# Mutating a nanobody against the amidase AmpD

The surface that this nanobody covers on 1,6-anhydro-N-acetylmuramyl-L-alanine amidase AmpD is formed largely by loops, bordered by helices and a short stretch of strand. AmpD is a bacterial enzyme of cell wall recycling.

Target sequence: MTTPNINNGWLPQAQHRESPHADERPDANDISVLVVHGISLPAGEFGGPYIDDLFMGTLDTSAHPDFAVLEGLRVSAHCLIRRDGELIQYVPFHRRAWHAGRSHYCGRRRCNDFTIGIELEGTDHQPYTNEQYQRLAEVARQLIEYYPGLTRRRIVGHEHIAPVRKTDPGPAFDWQRFHQLLSKKV

Starting nanobody: QVQLQESGGGLVQPGGSLRLSCAASGRISGTYHMSWFRQAPGKEREFVAVALGSTGKTFYADSVQGRFTVSRDDAKNTVYLQMNSLKPEDTAVYYCAILVLDGPGIYYDYWGQGTQVTVSA

All structures and binding outcomes here are computer predictions, not measurements. Residues are numbered sequentially along each chain, with no antibody numbering scheme. Each trial mutates the baseline, the best design so far, and is compared with it.

## Trial 1: valine in place of Ile106

The model cannot place the starting nanobody reliably, so Ile106, in its CDR3 loop, has no known partners. The predicted outcome of valine here is an essentially unchanged complex. Trimming a methyl group leaves the placement uncertain, and the baseline stays.

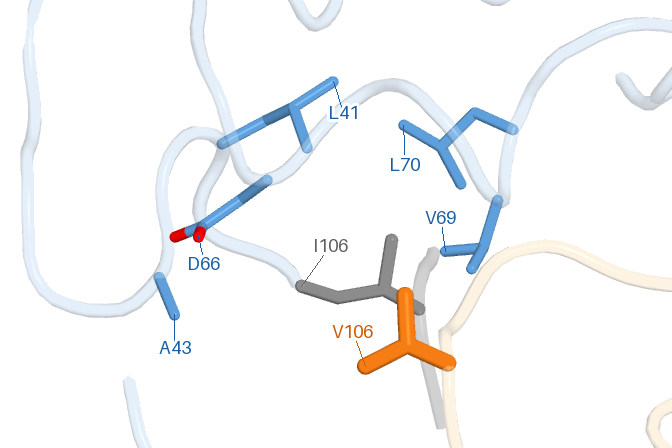
Valine in place of Ile106 near target Leu41, Val69 and Leu70, with the old side chain gray, the new one orange and target residues blue. Each close-up shows one of several predicted models, with close polar atoms joined by dashes; the description keeps to bonds found in a majority of the models.

## Trial 2: arginine in place of Tyr107

Tyr107, next along CDR3, likewise has no assignable contacts. Per the model, arginine probably enhances recognition of the target. It forms a salt bridge with target Asp124 and a hydrogen bond to Thr167, suggesting that its long, positive side chain anchors the loop. This design becomes the baseline.

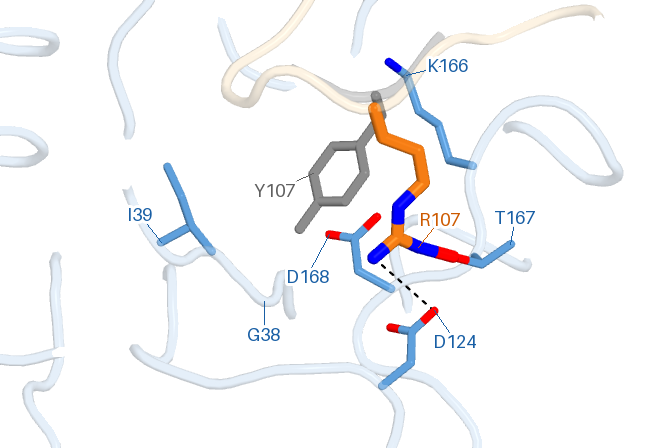
Arginine in place of Tyr107, with target Asp124, Thr167 and Asp168.

## Trial 3: glutamine in place of Asp109

Asp109 in CDR3 forms salt bridges with target Arg165 and Lys166. Glutamine is predicted to leave the nanobody binding less tightly. The complex loses its well-defined arrangement, plausibly because a neutral amide cannot complement these positive charges. Aspartate stays.

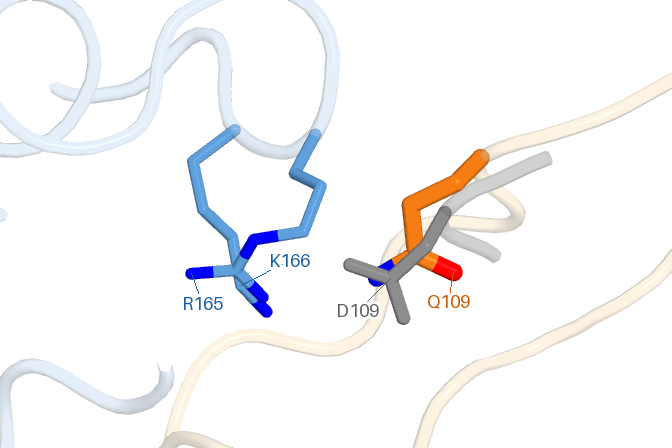
Glutamine in place of Asp109, with target Arg165 and Lys166.

## Trial 4: valine in place of Thr55, alanine in place of Gly105

Thr55 in CDR2 rests against target Glu71, while Gly105 in CDR3 grazes target Ile39, Leu70 and Leu73. Together, the mutations leave the modelled complex about as stable as before. Val55 only brushes Glu71, and Ala105 lies at the fringe of target Lys166 and Asp168. Neither adds a substantial contact, and neither is kept.

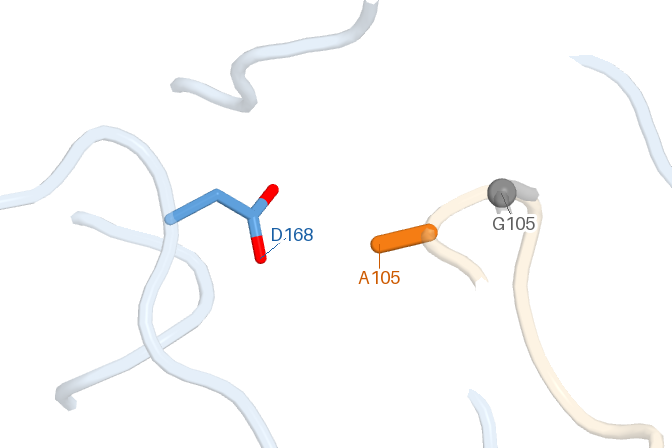
Alanine in place of Gly105, with target Asp168.

## Trial 5: glutamate in place of Asp102

The nanobody's Asp102, in CDR3, lies against target Gly101, with a hydrogen bond between their backbones. It also bonds to the backbone of target Arg102 and forms a salt bridge with Arg165. Per the model, glutamate severely impairs recognition. No reliable placement remains. Since the charge is conserved, the extra methylene probably disrupts a closely spaced network. Aspartate is retained.

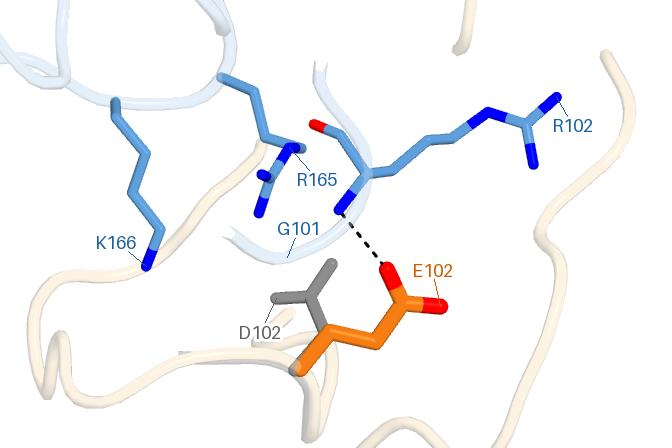
Glutamate in place of Asp102, with target Gly101, Arg102 and Arg165.

## Trial 6: tyrosine in place of Ser29, asparagine in place of Ser54

Ser29 in CDR1 just reaches target Arg102, and Ser54 in CDR2 hydrogen-bonds to the backbone of target Glu71. The pair is predicted to tighten binding. Tyr29 lies against Arg102, Asn54 preserves the backbone bond, and the nanobody's Ile106 gains contact with target Leu41. An aromatic ring suits arginine's flat, charged end, but the mutations' contributions cannot be separated. Both enter the baseline.

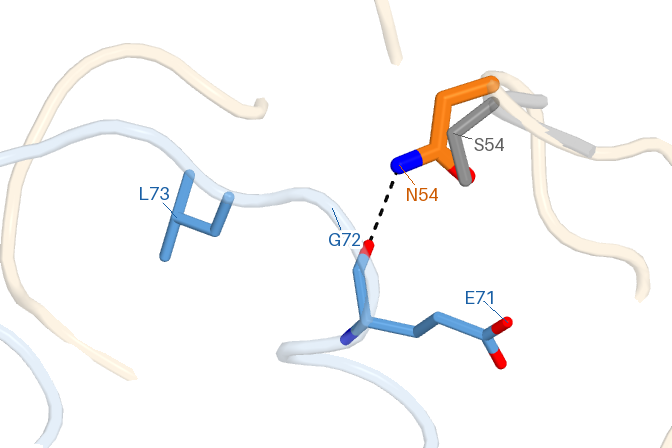
Asparagine in place of Ser54, with target Glu71, Gly72 and Leu73.

## Trial 7: serine in place of Pro104

Pro104 in CDR3 nestles against target Phe55, Val75 and His99. The computed outcome of serine is a strongly destabilized complex. Ser104 hydrogen-bonds to target Arg165 and Lys166, and the nanobody's Tyr108 meets target Val69, but its Asp102 loses the backbone bond to target Gly101. In this loop, the new bonds apparently cannot repay the lost packing and rigidity. The baseline stands.

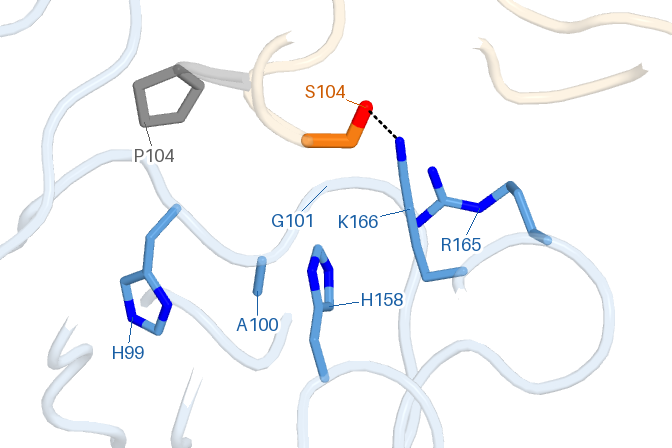
Serine in place of Pro104, with the old binder laid onto the new pose beside target His99, Arg165 and Lys166.

## Trial 8: tyrosine in place of Pro104

The same proline, against target Phe55, Val75 and His99, now gives way to an aromatic residue. Per the model, tyrosine greatly impairs recognition. The nanobody can no longer be positioned with confidence, perhaps because the ring is too bulky for this site. The mutation is discarded.

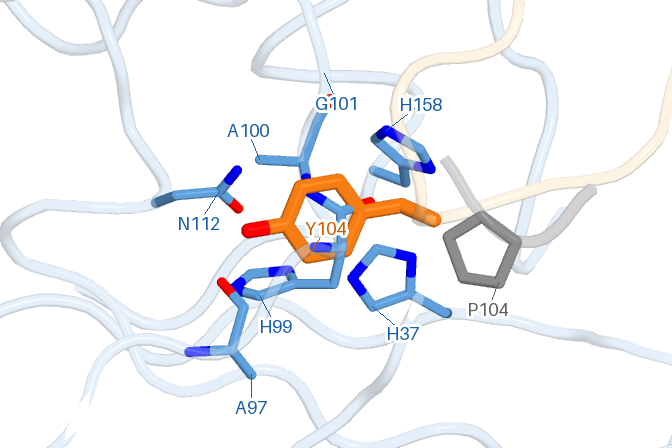
Tyrosine in place of Pro104, with the variant laid onto the earlier pose beside target His37, His99 and His158.

## Trial 9: tyrosine in place of His33

His33 in CDR1 touches target Val69 and hydrogen-bonds to its backbone. With tyrosine, the nanobody is expected to bind far less tightly. Its placement becomes uncertain, possibly because the longer side chain cannot reproduce histidine's bonding geometry. Histidine stays.

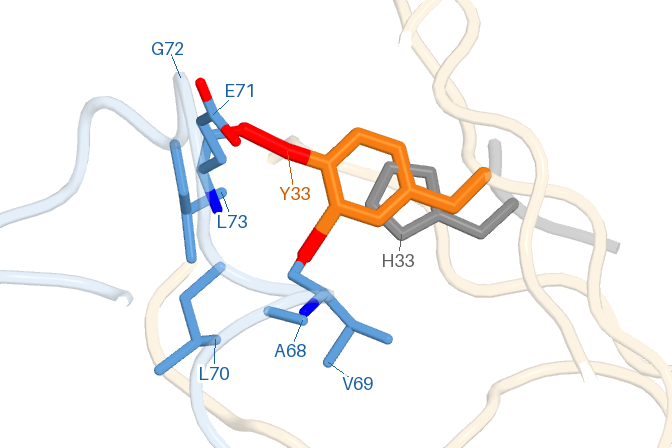
Tyrosine in place of His33, with target Val69, Leu70 and Glu71.

## Trial 10: valine in place of Asn54

The nanobody's Asn54 hydrogen-bonds to the backbone of target Glu71. Valine destabilizes the predicted complex. It makes no lasting contact, and its side chain lacks the polar group that serine and asparagine both offer, which likely explains the loss. Asparagine remains.

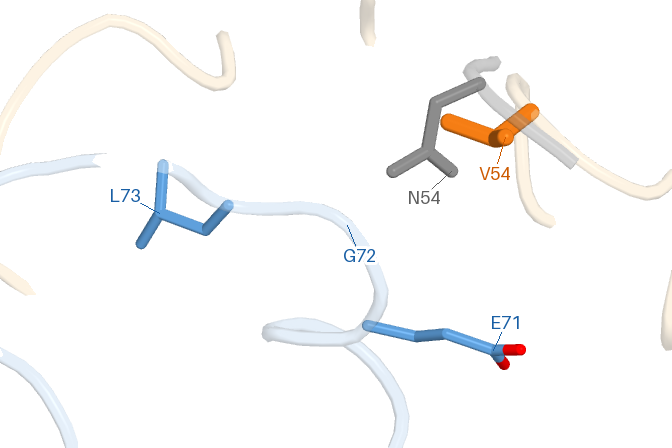
Valine in place of Asn54, with target Glu71, Gly72 and Leu73.

## Trial 11: histidine in place of Phe59

Phe59 in CDR2 sits against target Ala68. Per the model, histidine probably enhances recognition. The smaller, more polar ring touches the same alanine, so the contacts do not explain the gain. His59 joins the baseline.

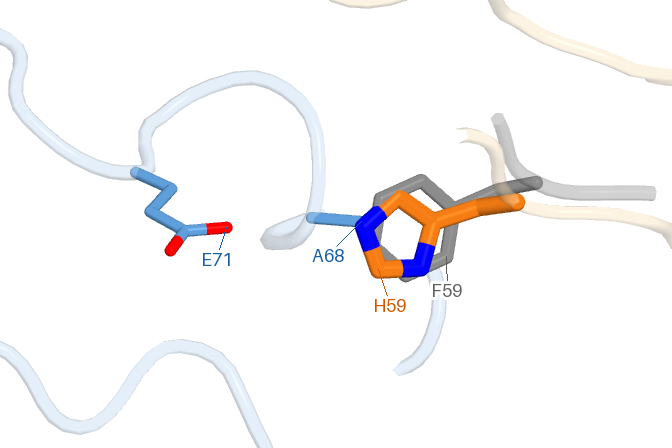
Histidine in place of Phe59, with target Ala68 and Glu71.

## Trial 12: tyrosine in place of Arg107

In the current baseline, Arg107 pairs with target Asp124, hydrogen-bonds to Thr167 and the Gly38 backbone, and leans on Asp168. Restoring tyrosine is predicted to weaken binding greatly. Tyr107 merely skims target Ser40 and Thr123, and the nanobody's Ile106 loses contact with target Asp66 and Val69. This supports the idea that arginine holds the neighboring loop in position, and arginine stays.

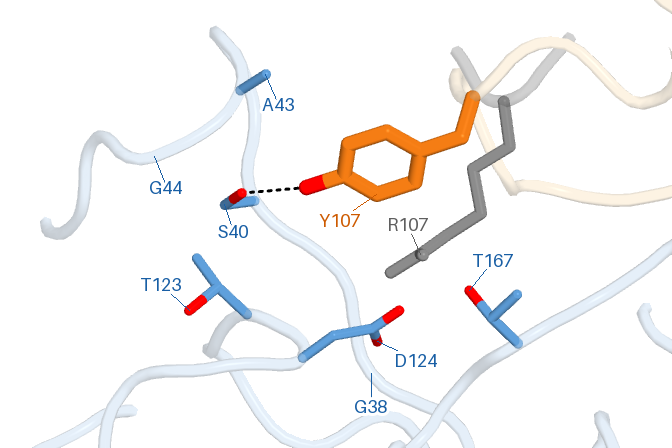
Tyrosine in place of Arg107, with target Ser40, Thr123, Asp124 and Thr167.

## Trial 13: aspartate in place of Gly103, lysine in place of Arg107, glutamate in place of Asp109

Within CDR3, Gly103 grazes target Leu73, Val75 and His99, Arg107 engages target Asp124 and Thr167, and Asp109 pairs with target Arg165 and Lys166. The modelled outcome of all three mutations is a complex of about the same stability.

Asp103 forms salt bridges with Arg165 and Lys166, Glu109 pairs with target Arg102, and Lys107 retains only glancing contacts. Elsewhere, the nanobody's Asp102 trades a salt bridge with Lys166 for one with Arg102, which Tyr29 no longer touches. Gains may offset losses, so no single mutation can be called harmless. The baseline is unchanged.

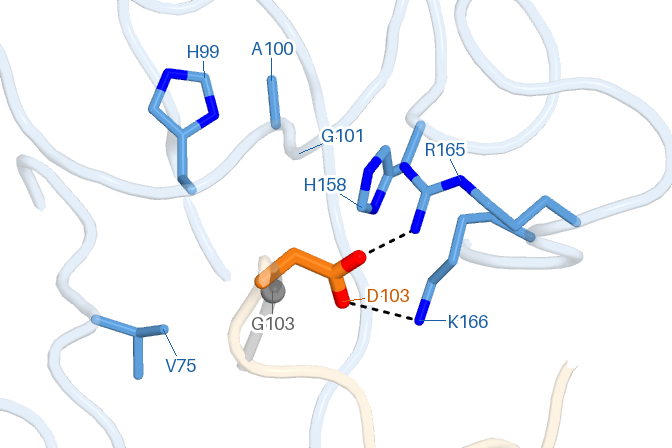
Aspartate in place of Gly103, with target His158, Arg165 and Lys166.

## Trial 14: glycine in place of Tyr110

Tyr110 in CDR3 lies against target Arg165. Per the model, glycine sharply impairs recognition. It makes no persistent contact, and the nanobody's Asp109 loses its salt bridge with target Lys166, while CDR2 rearranges its contacts with target Glu71. The ring probably both covers Arg165 and steadies the loop. Tyrosine is kept.

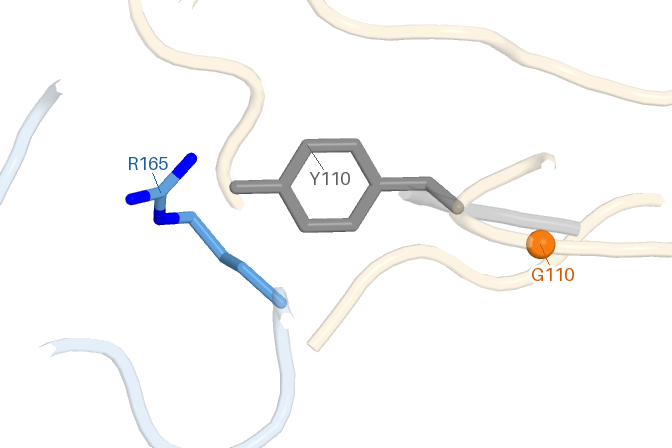
Glycine in place of Tyr110, with target Arg165.

## Trial 15: serine in place of Met34, serine in place of Pro104, proline in place of Ile106

Met34 in CDR1 has no lasting target contact. In CDR3, Pro104 meets target Phe55, Val75 and His99, and Ile106 meets target Leu41, Asp66, Val69 and Leu70. Together, the mutations are predicted to make binding much tighter.

The nanobody shifts on the target. Ser34 stays off the interface, Ser104 hydrogen-bonds to target Lys166, and Pro106 settles against target Ile39, Leu41, Leu54 and Leu70. His33 moves its hydrogen bond to the backbone of target Glu71, which Asn54 and Thr55 release. The nanobody's Leu52 gains contact with Glu71, and its Tyr108 with Val69.

Serine at 104 was strongly unfavorable alone, so its effect evidently depends on context. Pro106 may restore loop rigidity in a new arrangement, though no trial isolates it. All three mutations are carried forward.

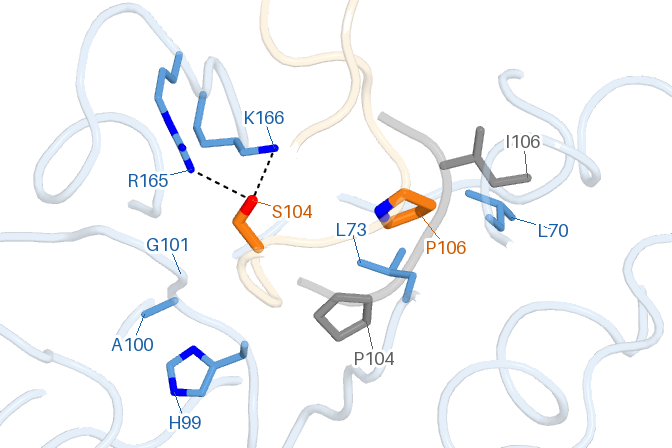
Serine in place of Pro104 and proline in place of Ile106, with the old binder laid onto the new pose beside target Leu70, His99 and Lys166.

## What the predictions favor against AmpD

The design from trial 15 is the best overall, with a confidently modelled interface and far better predicted binding than the start. It carries the new residues Tyr29, Ser34, Asn54, His59, Ser104, Pro106 and Arg107.

Final nanobody: QVQLQESGGGLVQPGGSLRLSCAASGRIYGTYHSSWFRQAPGKEREFVAVALGNTGKTHYADSVQGRFTVSRDDAKNTVYLQMNSLKPEDTAVYYCAILVLDGSGPRYDYWGQGTQVTVSA

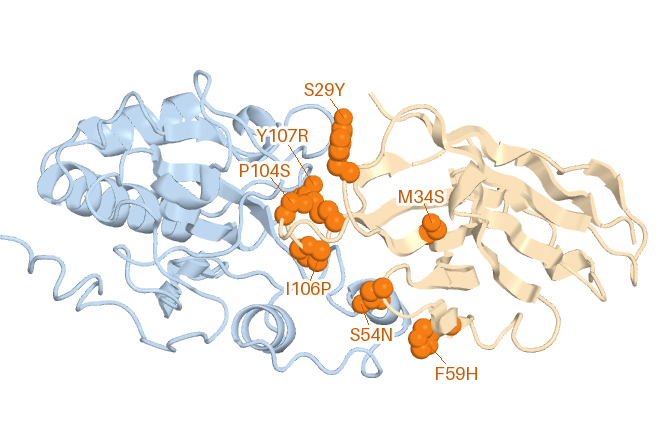
The final complex, with the target pale blue, the nanobody pale orange and side chains that differ from the start as orange spheres.

The predictions favor a CDR3 that matches the target's charges. Arginine at 107 meets target Asp124 and Thr167, aspartates at 102 and 109 face the basic patch of target Arg165 and Lys166, and tyrosine at 110 covers Arg165. Proline at 106 fits the hydrophobic patch around target Leu41 and Leu70, with serine at 104 favored only alongside its companion mutations.

Along the target's Ala68 to Glu71 stretch, the model prefers histidines at nanobody positions 33 and 59. A polar residue at 54 is favored at least before the final shift, and tyrosine at 29 offers a plausible partner for target Arg102.

The predictions argue against lengthening the nanobody's Asp102, neutralizing Asp109, removing the ring at 110, putting tyrosine at 33, 104 or 107, or replacing Pro104 with serine alone.